# A minibinder for the leucine-responsive regulatory protein

## Sequences and site

Target, leucine-responsive regulatory protein (possibly one domain of it): MIQIDSIDRAIVNALQENGRLTNAELAAGVNLSPSACLRRVRLLEESGLIQKTVALLDPQLAGVPGTAYVFVTLEGQGRAALDAFERAIRHVPEITECYLLAGQHDYLMRVVYHDSSDLERLHTEILTPLPGVVRVQSTLTLRTVKRTTKLPV

Binder, 68-residue starting design: RRRATYSFVLEGLFSPDEAEKALEFLEDFFPKYPSESFERAYEEAAAKLAEARERGEEVRLRMTVTRQ

Co-folded model of the target and the binder:
Amino acid sequence: MIQIDSIDRAIVNALQENGRLTNAELAAGVNLSPSACLRRVRLLEESGLIQKTVALLDPQLAGVPGTAYVFVTLEGQGRAALDAFERAIRHVPEITECYLLAGQHDYLMRVVYHDSSDLERLHTEILTPLPGVVRVQSTLTLRTVKRTTKLPV
Amino acid sequence: RRRATYSFVLEGLFSPDEAEKALEFLEDFFPKYPSESFERAYEEAAAKLAEARERGEEVRLRMTVTRQ
């Protein structure tokens, strides 16, 4: 576990809100000299707490306004079966998250889509043919209540 | 594979507008030749929605539709 002080918390919270802050803006916001701020940011990046900076897109403007959560069951649980499935899903851009589960289903996936016909295509042409898949159970999201990339620190 | 199945789950407590949108999506999602079990589940959910709208209430749905 990484221990960070209150200044480091302020830095990462500011960057989680706006990753395009210049070092000068960040330093001013947390009451540090620019050089002291830069040093702290470099340490936070080196530690791996700050992994990377990316742009977030509006899903509707990007053409994938729909989100479904998809539970998958594989025929087998052996390492080879899991590896084959996991390799295949890495090449599917519509699958934005995939987690191995410790429950009745093997994986939970987050799948983005354009409309109902696109989701049907995804199920029949992409998801059910994935290696080892025997069942796919999907649920529709109706509206987004909260979605954030921020972690509480 | 040809033995893989997929299903769609609609379960929870919904406003009438939410339920209507979800049912319309399911009707569009499953093609024009749905199974008798799908049609029965859809008709039951639509009836529940109609009653809930008349009473100004939310509707509880529990619906699973499966296709191979």
């Amino acid at each position: 576990m990484i221990q960070i002080d209150s200044i480091d918390r302020a830095i990462v919270n500011a960057l989680q809100e706006n990753g395009r802050l210049t070092n000068a803006e960040l330093a001013a916001g947390v009451n540090l000299s620019p050089s002291a701020c830069l040093r702290r940011v470099r340490l936070l990046e080196e530690s791996g707490l700050i992994q990377k900076t990316v742009a977030l897109l509006d899903p509707q403007l990007a053409g994938v306004p729909g989100t479904a959560y998809v539970f998958v069951t594989l025929e087998g649980q052996g390492r080879a079966a899991l590896d084959a499935f996991e390799r295949a899903i890495r090449h599917v851009p519509e699958i934005t998250e995939c987690y191995l589960l410790a429950g009745q289903h093997d994986y939970l996936m987050r799948v983005v889509y354009h409309d109902s016909s696109d989701l049907e295509r995804l199920h029949t042409e992409i998801l059910t043919p994935l290696p080892g898949v025997v069942r796919v159970q999907s649920t529709l999201t109706l509206r987004t209540v909260k979605r954030t990339t921020k972690l509480p620190v | 594979r040809r033995r893989a199945t997929y299903s769609f789950v609609l379960e929870g407590l919904f406003s009438p507008d939410e339920a209507e949108k979800a049912l319309e999506f399911l009707e569009d999602f499953f093609p024009k030749y749905p199974s008798e079990s799908f049609e029965r589940a859809y008709e039951e959910a639509a009836a529940k929605l109609a009653e809930a709208r008349e009473r100004g209430e939310e509707v509880r749905l529990r619906m699973t539709v499966t296709r191979q």

The target is a bacterial transcription regulator. The site combines a helix face (S116, L119, E120, H123, T124), strand residues (Y113 and V134 to L140) and nearby loop residues (E75, T128, V133, L142, R143). It therefore offers greasy side chains, an acidic residue at E120, a basic one at R143, and strand backbone.

Everything below about structure or binding is the output of computational models; none of it has been measured at the bench.

Each step changes the running best, which is replaced only when a variant is predicted to improve on it. The first running best is the starting design, whose placement on the target is too uncertain to assign contacts.

## The N-terminal loop and helix 1

The first mutation is R2P, in the loop before the binder's strand 1. It swaps a long, positively charged side chain for a compact, rigid one. No contact can be assigned to R2 beforehand. The predicted effect of R2P on binding, judged against the running best, is neutral, and the starting design stays. P2 has no reliable placement either, so the contacts offer no explanation.

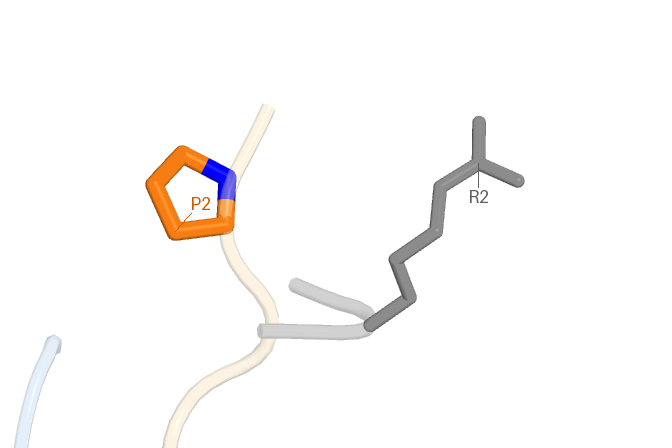
R2P, with the old side chain in gray and the new one in orange; no target residue (blue) is close enough to be drawn. Dashes in these pictures mark polar contacts in a single prediction; the text follows the consensus of the predictions, so the two can differ.

The next step moves to helix 1 with F29T, replacing a large aromatic ring with a small, polar side chain. F29 has no dependable contacts to compare. The F29T entry reads: predicted neutral for binding. The running best is unchanged. T29 is not placed confidently, and its small size may leave it little to grip with.

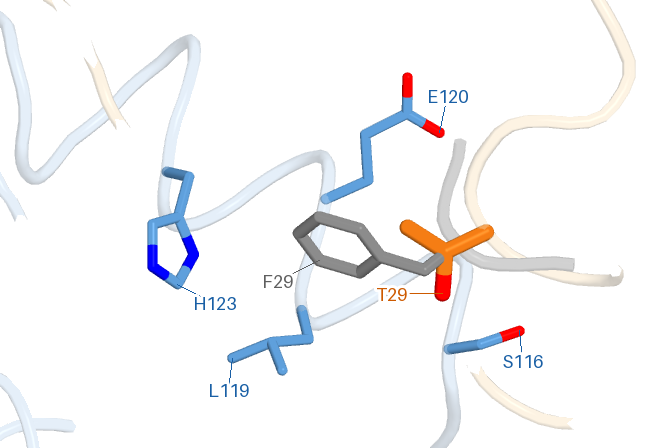
F29T, drawn with target residues S116, L119, E120 and H123.

The same position is then tried as F29M, which keeps a hydrophobic side chain but trades the ring for a flexible chain. Applied to this binder, F29M is predicted to be beneficial for binding the target, and it becomes the running best. The model now places the binder confidently, with M29 against the target's L119 and E120. A likely reason is that M is greasier than T and slimmer than F, which suits a site beside L119.

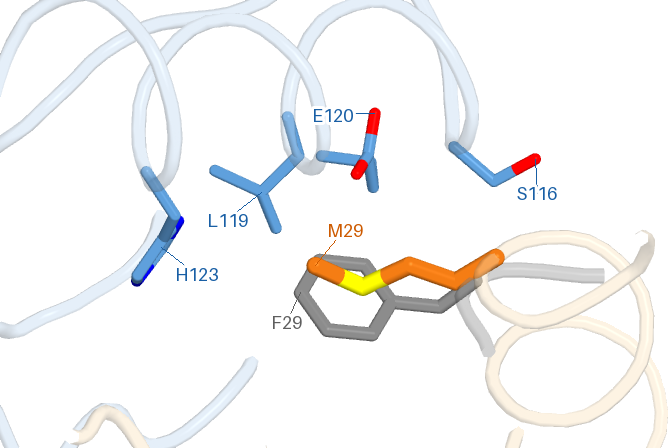
F29M, drawn with target residues S116, L119, E120 and H123.

A22I enlarges a small residue of helix 1. In the running best, A22 makes only marginal contact with the target's L142. Once the A22I variant is adopted, the binder is predicted to bind the target about as before, so A22 stays. I22 does pack against L142. Elsewhere Y6 gains an H-bond to E120, R67 a salt bridge with E120, and M29 a contact with S116, while F25 loses D115. The added contacts do not translate into a predicted gain, and the model does not show why.

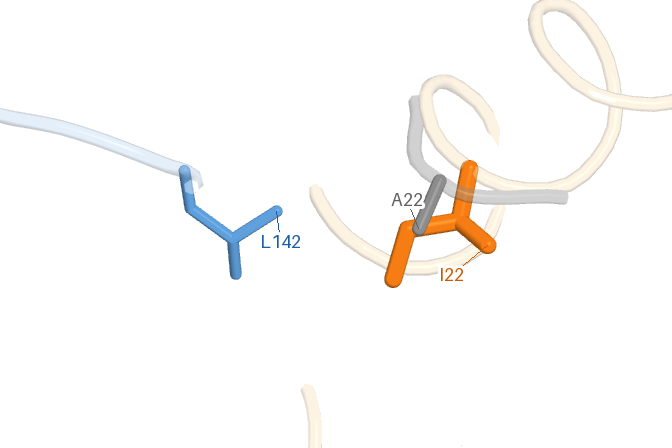
A22I, drawn with target residue L142.

## Strand 1 and the greasy side of helix 1

The next step combines R3Y/A4K/E18D/F25V. R3 lies close to T124 with little real contact, and A4 packs against T128, V133 and V134. E18 touches L142 and forms a salt bridge with R143, while F25 covers Y113, D115, S116, L119 and L140. With R3Y/A4K/E18D/F25V, the predicted affinity of the binder for the target falls, and the running best is kept. None of the four new residues has a confident placement. Losing bulk at 25 could contribute, but the step cannot separate the four mutations.

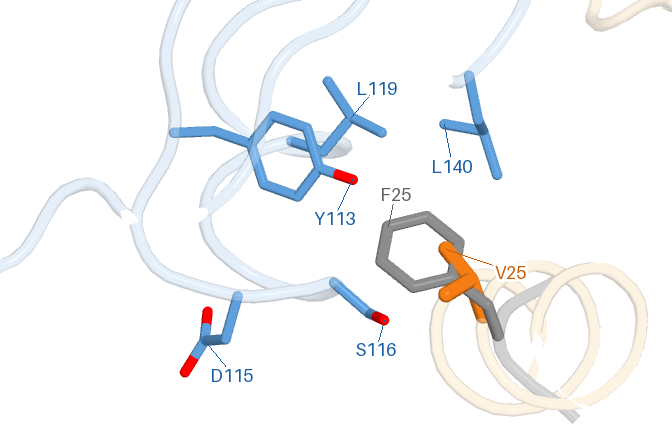
F25V from the combined step, drawn with target residues Y113, D115, S116, L119 and L140.

F8I changes an aromatic residue in strand 1 to a smaller, branched aliphatic one. F8 packs against L119, H123, S138 and L140. For the binder in complex with the target, the F8I variant is predicted to be an affinity-enhancing change, and it is carried forward. I8 keeps only the contact with L140, while M29 gains one with S116. Fewer contacts accompany the better prediction, so contact alone is not the explanation; the smaller side chain may simply fit with less crowding.

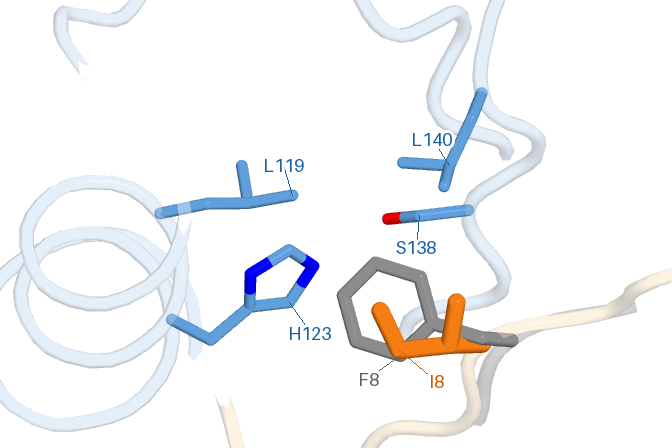
F8I, drawn with target residues L119, H123, S138 and L140.

Another combination follows: A22G/F25I/S37D/V65P. A22 grazes L142, and F25 has the broad contacts described above. S37, in helix 2, and V65, in a loop, have no steady target contact. The predicted effect of A22G/F25I/S37D/V65P on binding, judged against the running best, is an improvement, and all four mutations are carried forward. I25 retains S116 and L140, and G22 lies near L140 and L142. K21 now H-bonds to the backbone of L142, and D28 both H-bonds to and packs against S116, although M29 loses S116. These new polar contacts may help, but no single mutation can be credited.

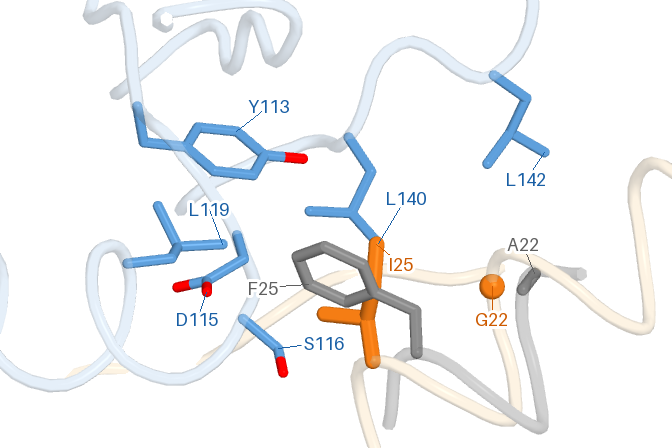
A22G and F25I from the combined step, drawn with target residues Y113, D115, S116, L119, L140 and L142.

## Positions 29 and 18 on helix 1

M29I replaces a flexible hydrophobic side chain with a branched one. M29 rests on L119 and E120. The M29I entry reads: predicted neutral for binding. The running best keeps M29. I29 holds both old contacts and adds S116, while I8 regains L119. Since both residues are hydrophobic, the model may find them interchangeable here.

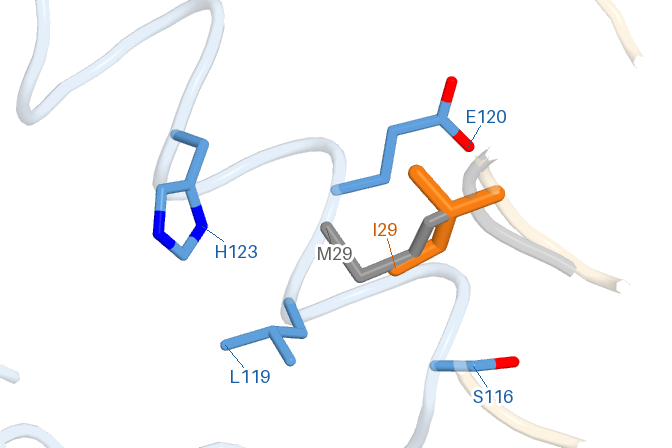
M29I, drawn with target residues S116, L119, E120 and H123.

M29Q puts a polar amide in the same place, where M29 again starts against L119 and E120. Applied to this binder, M29Q is predicted to be strongly detrimental to binding the target, and it is dropped. Q29 keeps both contacts and even gains an H-bond to the backbone of S116. A plausible reason is the cost of burying a polar group beside L119, which one H-bond need not repay.

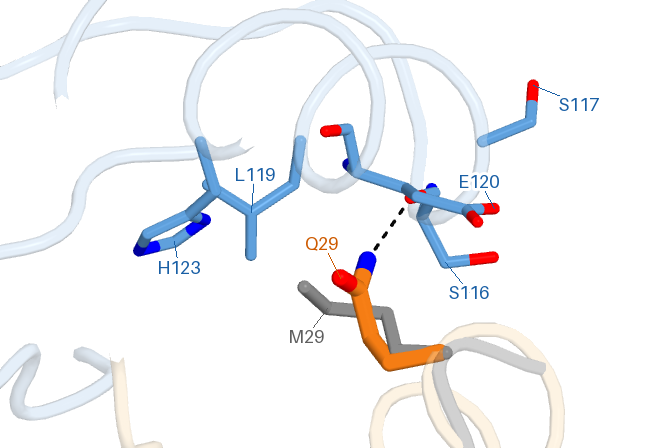
M29Q, drawn with target residues S116, S117, L119, E120 and H123.

E18R reverses a charge near the start of helix 1. E18 packs against L142 and forms a salt bridge with the target's R143. Once the E18R variant is adopted, the binder is predicted to bind the target far more loosely, so E18 remains. R18 has no confident placement. The likely reason is electrostatic: a favorable pairing with R143 is replaced by two positive charges that repel.

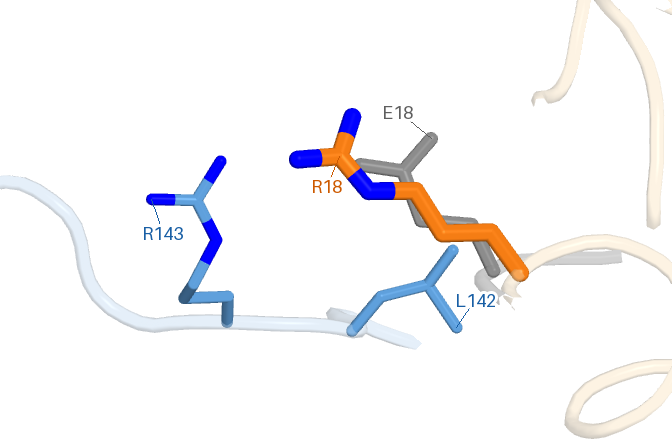
E18R, drawn with target residues L142 and R143.

## Strand 1 and the target's strand edge

Y6S/V9Q/I25H/M29N changes four contact residues at once. Y6 packs against H123, T124, T128 and V136. V9 touches Q137 and pairs with S138 through backbone H-bonding. I25 meets S116 and L140, and M29 meets L119 and E120. With Y6S/V9Q/I25H/M29N, the predicted affinity of the binder for the target falls sharply, and the running best stands. No new side chain is placed with confidence. Together the mutations make the surface more polar, which probably weakens its hydrophobic packing, but their separate shares are unknown.

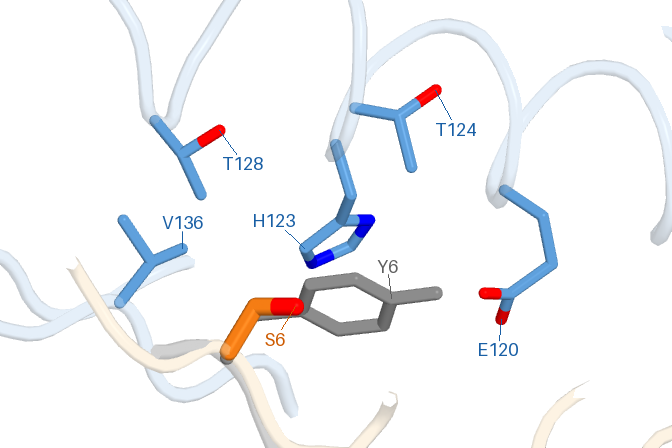
Y6S from the combined step, drawn with target residues E120, H123, T124, T128 and V136.

T5I makes a strand residue greasier. T5 meets the target through backbone H-bonds with V134 and V136. For the binder in complex with the target, the T5I variant is predicted to be an affinity-neutral change, and T5 stays. I5 keeps the backbone H-bonds and adds packing on R135. Because the main link runs through the backbone, the side chain may matter little.

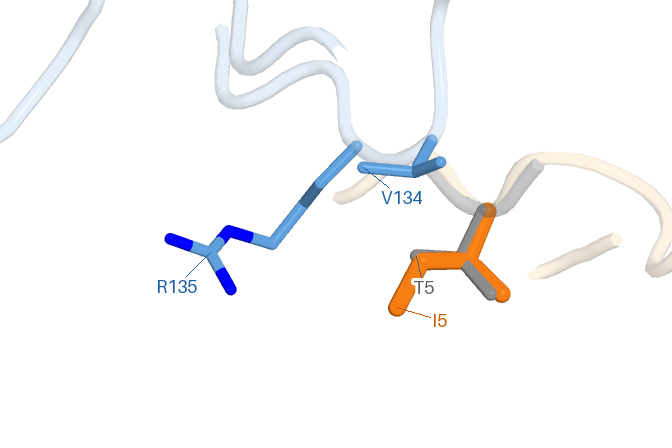
T5I, drawn with target residues V134 and R135.

R2P/E24Q/M29I/E39K joins two mutations already seen singly to two new ones. M29 packs against L119 and E120; R2, E24 and E39 have no steady target contact. The predicted effect of R2P/E24Q/M29I/E39K on binding, judged against the running best, is an improvement, and all four are carried forward. I29 touches S116, L119 and E120, and I8 regains L119. M29I alone was neutral in this same background, so its contacts do not account for the gain. E24Q and E39K remove negative charge, which may matter, but neither is isolated.

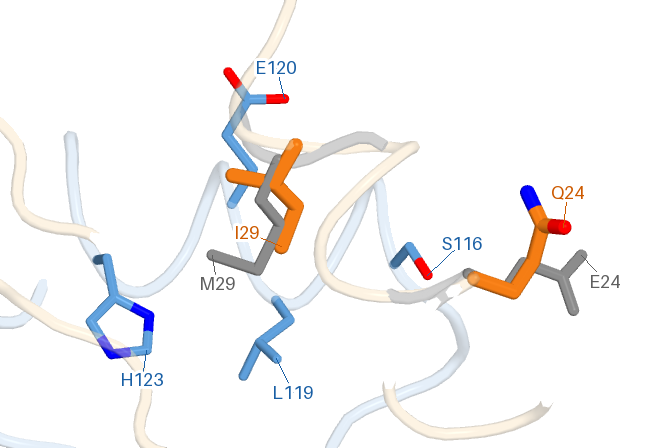
E24Q and M29I from the combined step, drawn with target residues S116, L119, E120 and H123.

## The polar rim and the chain ends

D28L swaps an acidic residue for a greasy one. D28 H-bonds to and packs against S116. The D28L entry reads: predicted unfavorable for binding. D28 is retained. L28 packs against S116 and S117, but I8 loses L119 and I29 loses S116. L cannot replace the lost side-chain H-bond, a likely part of the cost.

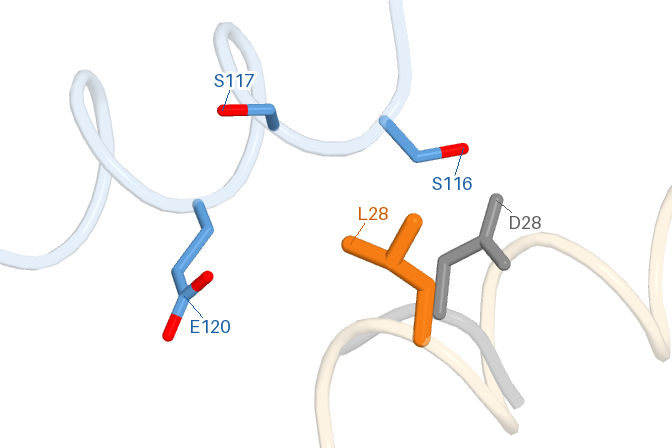
D28L, drawn with target residues S116, S117 and E120.

T5S returns to strand 1 with a slightly smaller hydroxyl residue. T5 still has its backbone H-bonds with V134 and V136. Applied to this binder, T5S is predicted to be neutral for binding the target, and the running best does not change. S5 makes the same backbone H-bonds, again suggesting that the side chain is secondary.

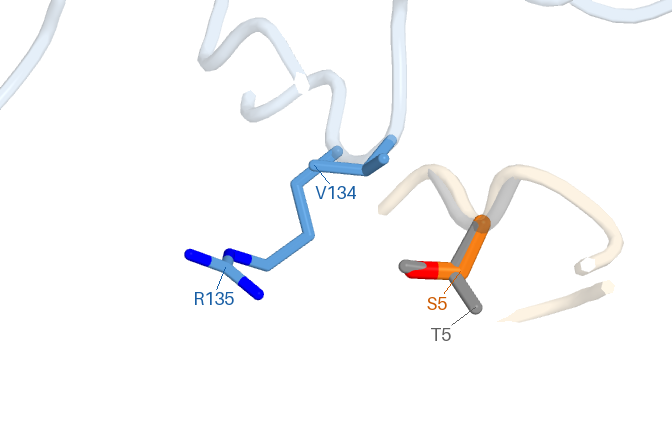
T5S, drawn with target residues V134 and R135.

R67L removes a positive charge near the C-terminus. R67 has no steady target contact in the running best. Once the R67L variant is adopted, the binder is predicted to bind the target more loosely, so R67 stays. L67 has no steady contact either. The A22I model did pair R67 with E120, so losing a possible charge attraction is a tentative explanation.

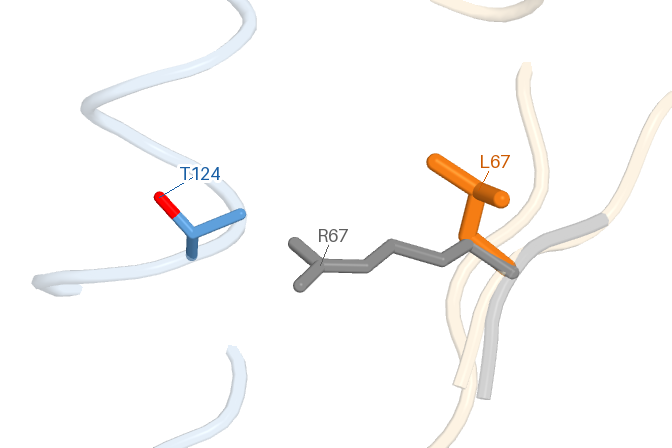
R67L, drawn with target residue T124.

R1N shortens the first side chain and removes its charge. R1 has no steady target contact. With R1N, the predicted affinity of the binder for the target stays about where it was, and R1 is kept. N1 gains an H-bond to the backbone of V133, but a single polar contact at the chain end may add little.

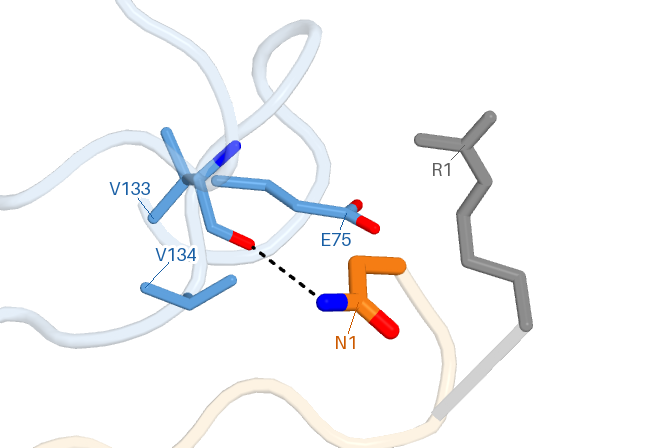
R1N, drawn with target residues E75, V133 and V134.

P31G changes a rigid residue at the end of helix 1 to the most flexible one. P31 has no steady target contact. For the binder in complex with the target, the P31G variant is predicted to be an affinity-enhancing change, and it becomes the running best. G31 touches nothing on the target, so direct contacts do not explain the gain; a more flexible helix end may help its neighbors settle.

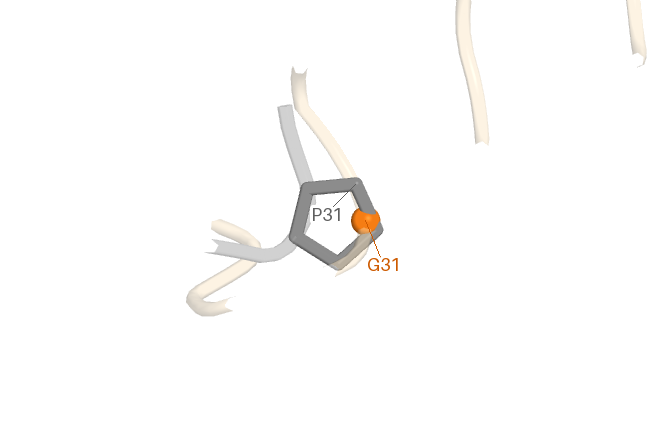
P31G, with no target residue close enough to be drawn.

## The final complex

The P31G variant is the overall best, predicted to bind far better than the starting design: RPRATYSIVLEGLFSPDEAEKGLQILEDIFGKYPSEDFKRAYEEAAAKLAEARERGEEVRLRMTPTRQ

Its modelled pose is confident. Strand 1 pairs with the target's strand through the backbones of T5, S7 and V9. I8 packs against L119, H123 and L140, and I29 against S116, L119 and E120. E18 pairs with R143, while K32 and R67 both form salt bridges with E120.

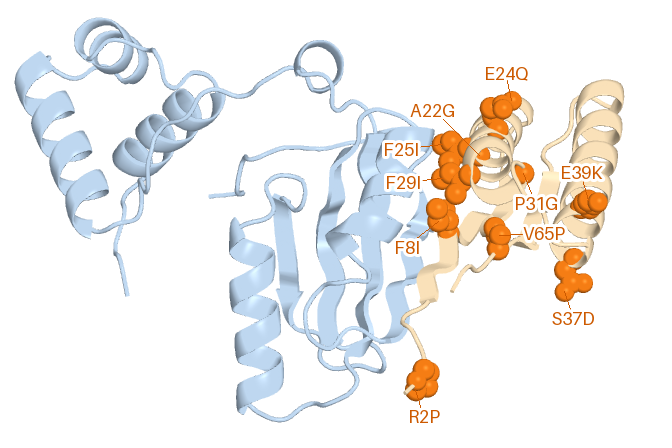
The whole final complex, with the target in pale blue, the binder in pale orange and the side chains that differ from the start as orange spheres.

## What this target wants from a binder

The predictions favor a strand that pairs with V134, V136 and S138 through its backbone. At position 5, T, I and S serve about equally well. At position 8, I is preferred to F. Y6 and V9 make broad contacts worth keeping, though they were only ever changed together with other residues.

On helix 1, position 29 wants a slim hydrophobic side chain, M or I, facing L119. F and T give no confident pose there, and Q is strongly disfavored. Position 25 is less settled: I appears in a successful combination, V and H in unsuccessful ones.

Charge should complement the target: acidic at 18 for R143, basic at 67 and probably at 32 for E120. D28 suits S116 better than L does. Avoid a positive charge facing R143 and polar groups against L119. Away from direct contact, G is favored over P at 31, while the benefits of G22, Q24, D37, K39 and P65 remain tied to their combinations.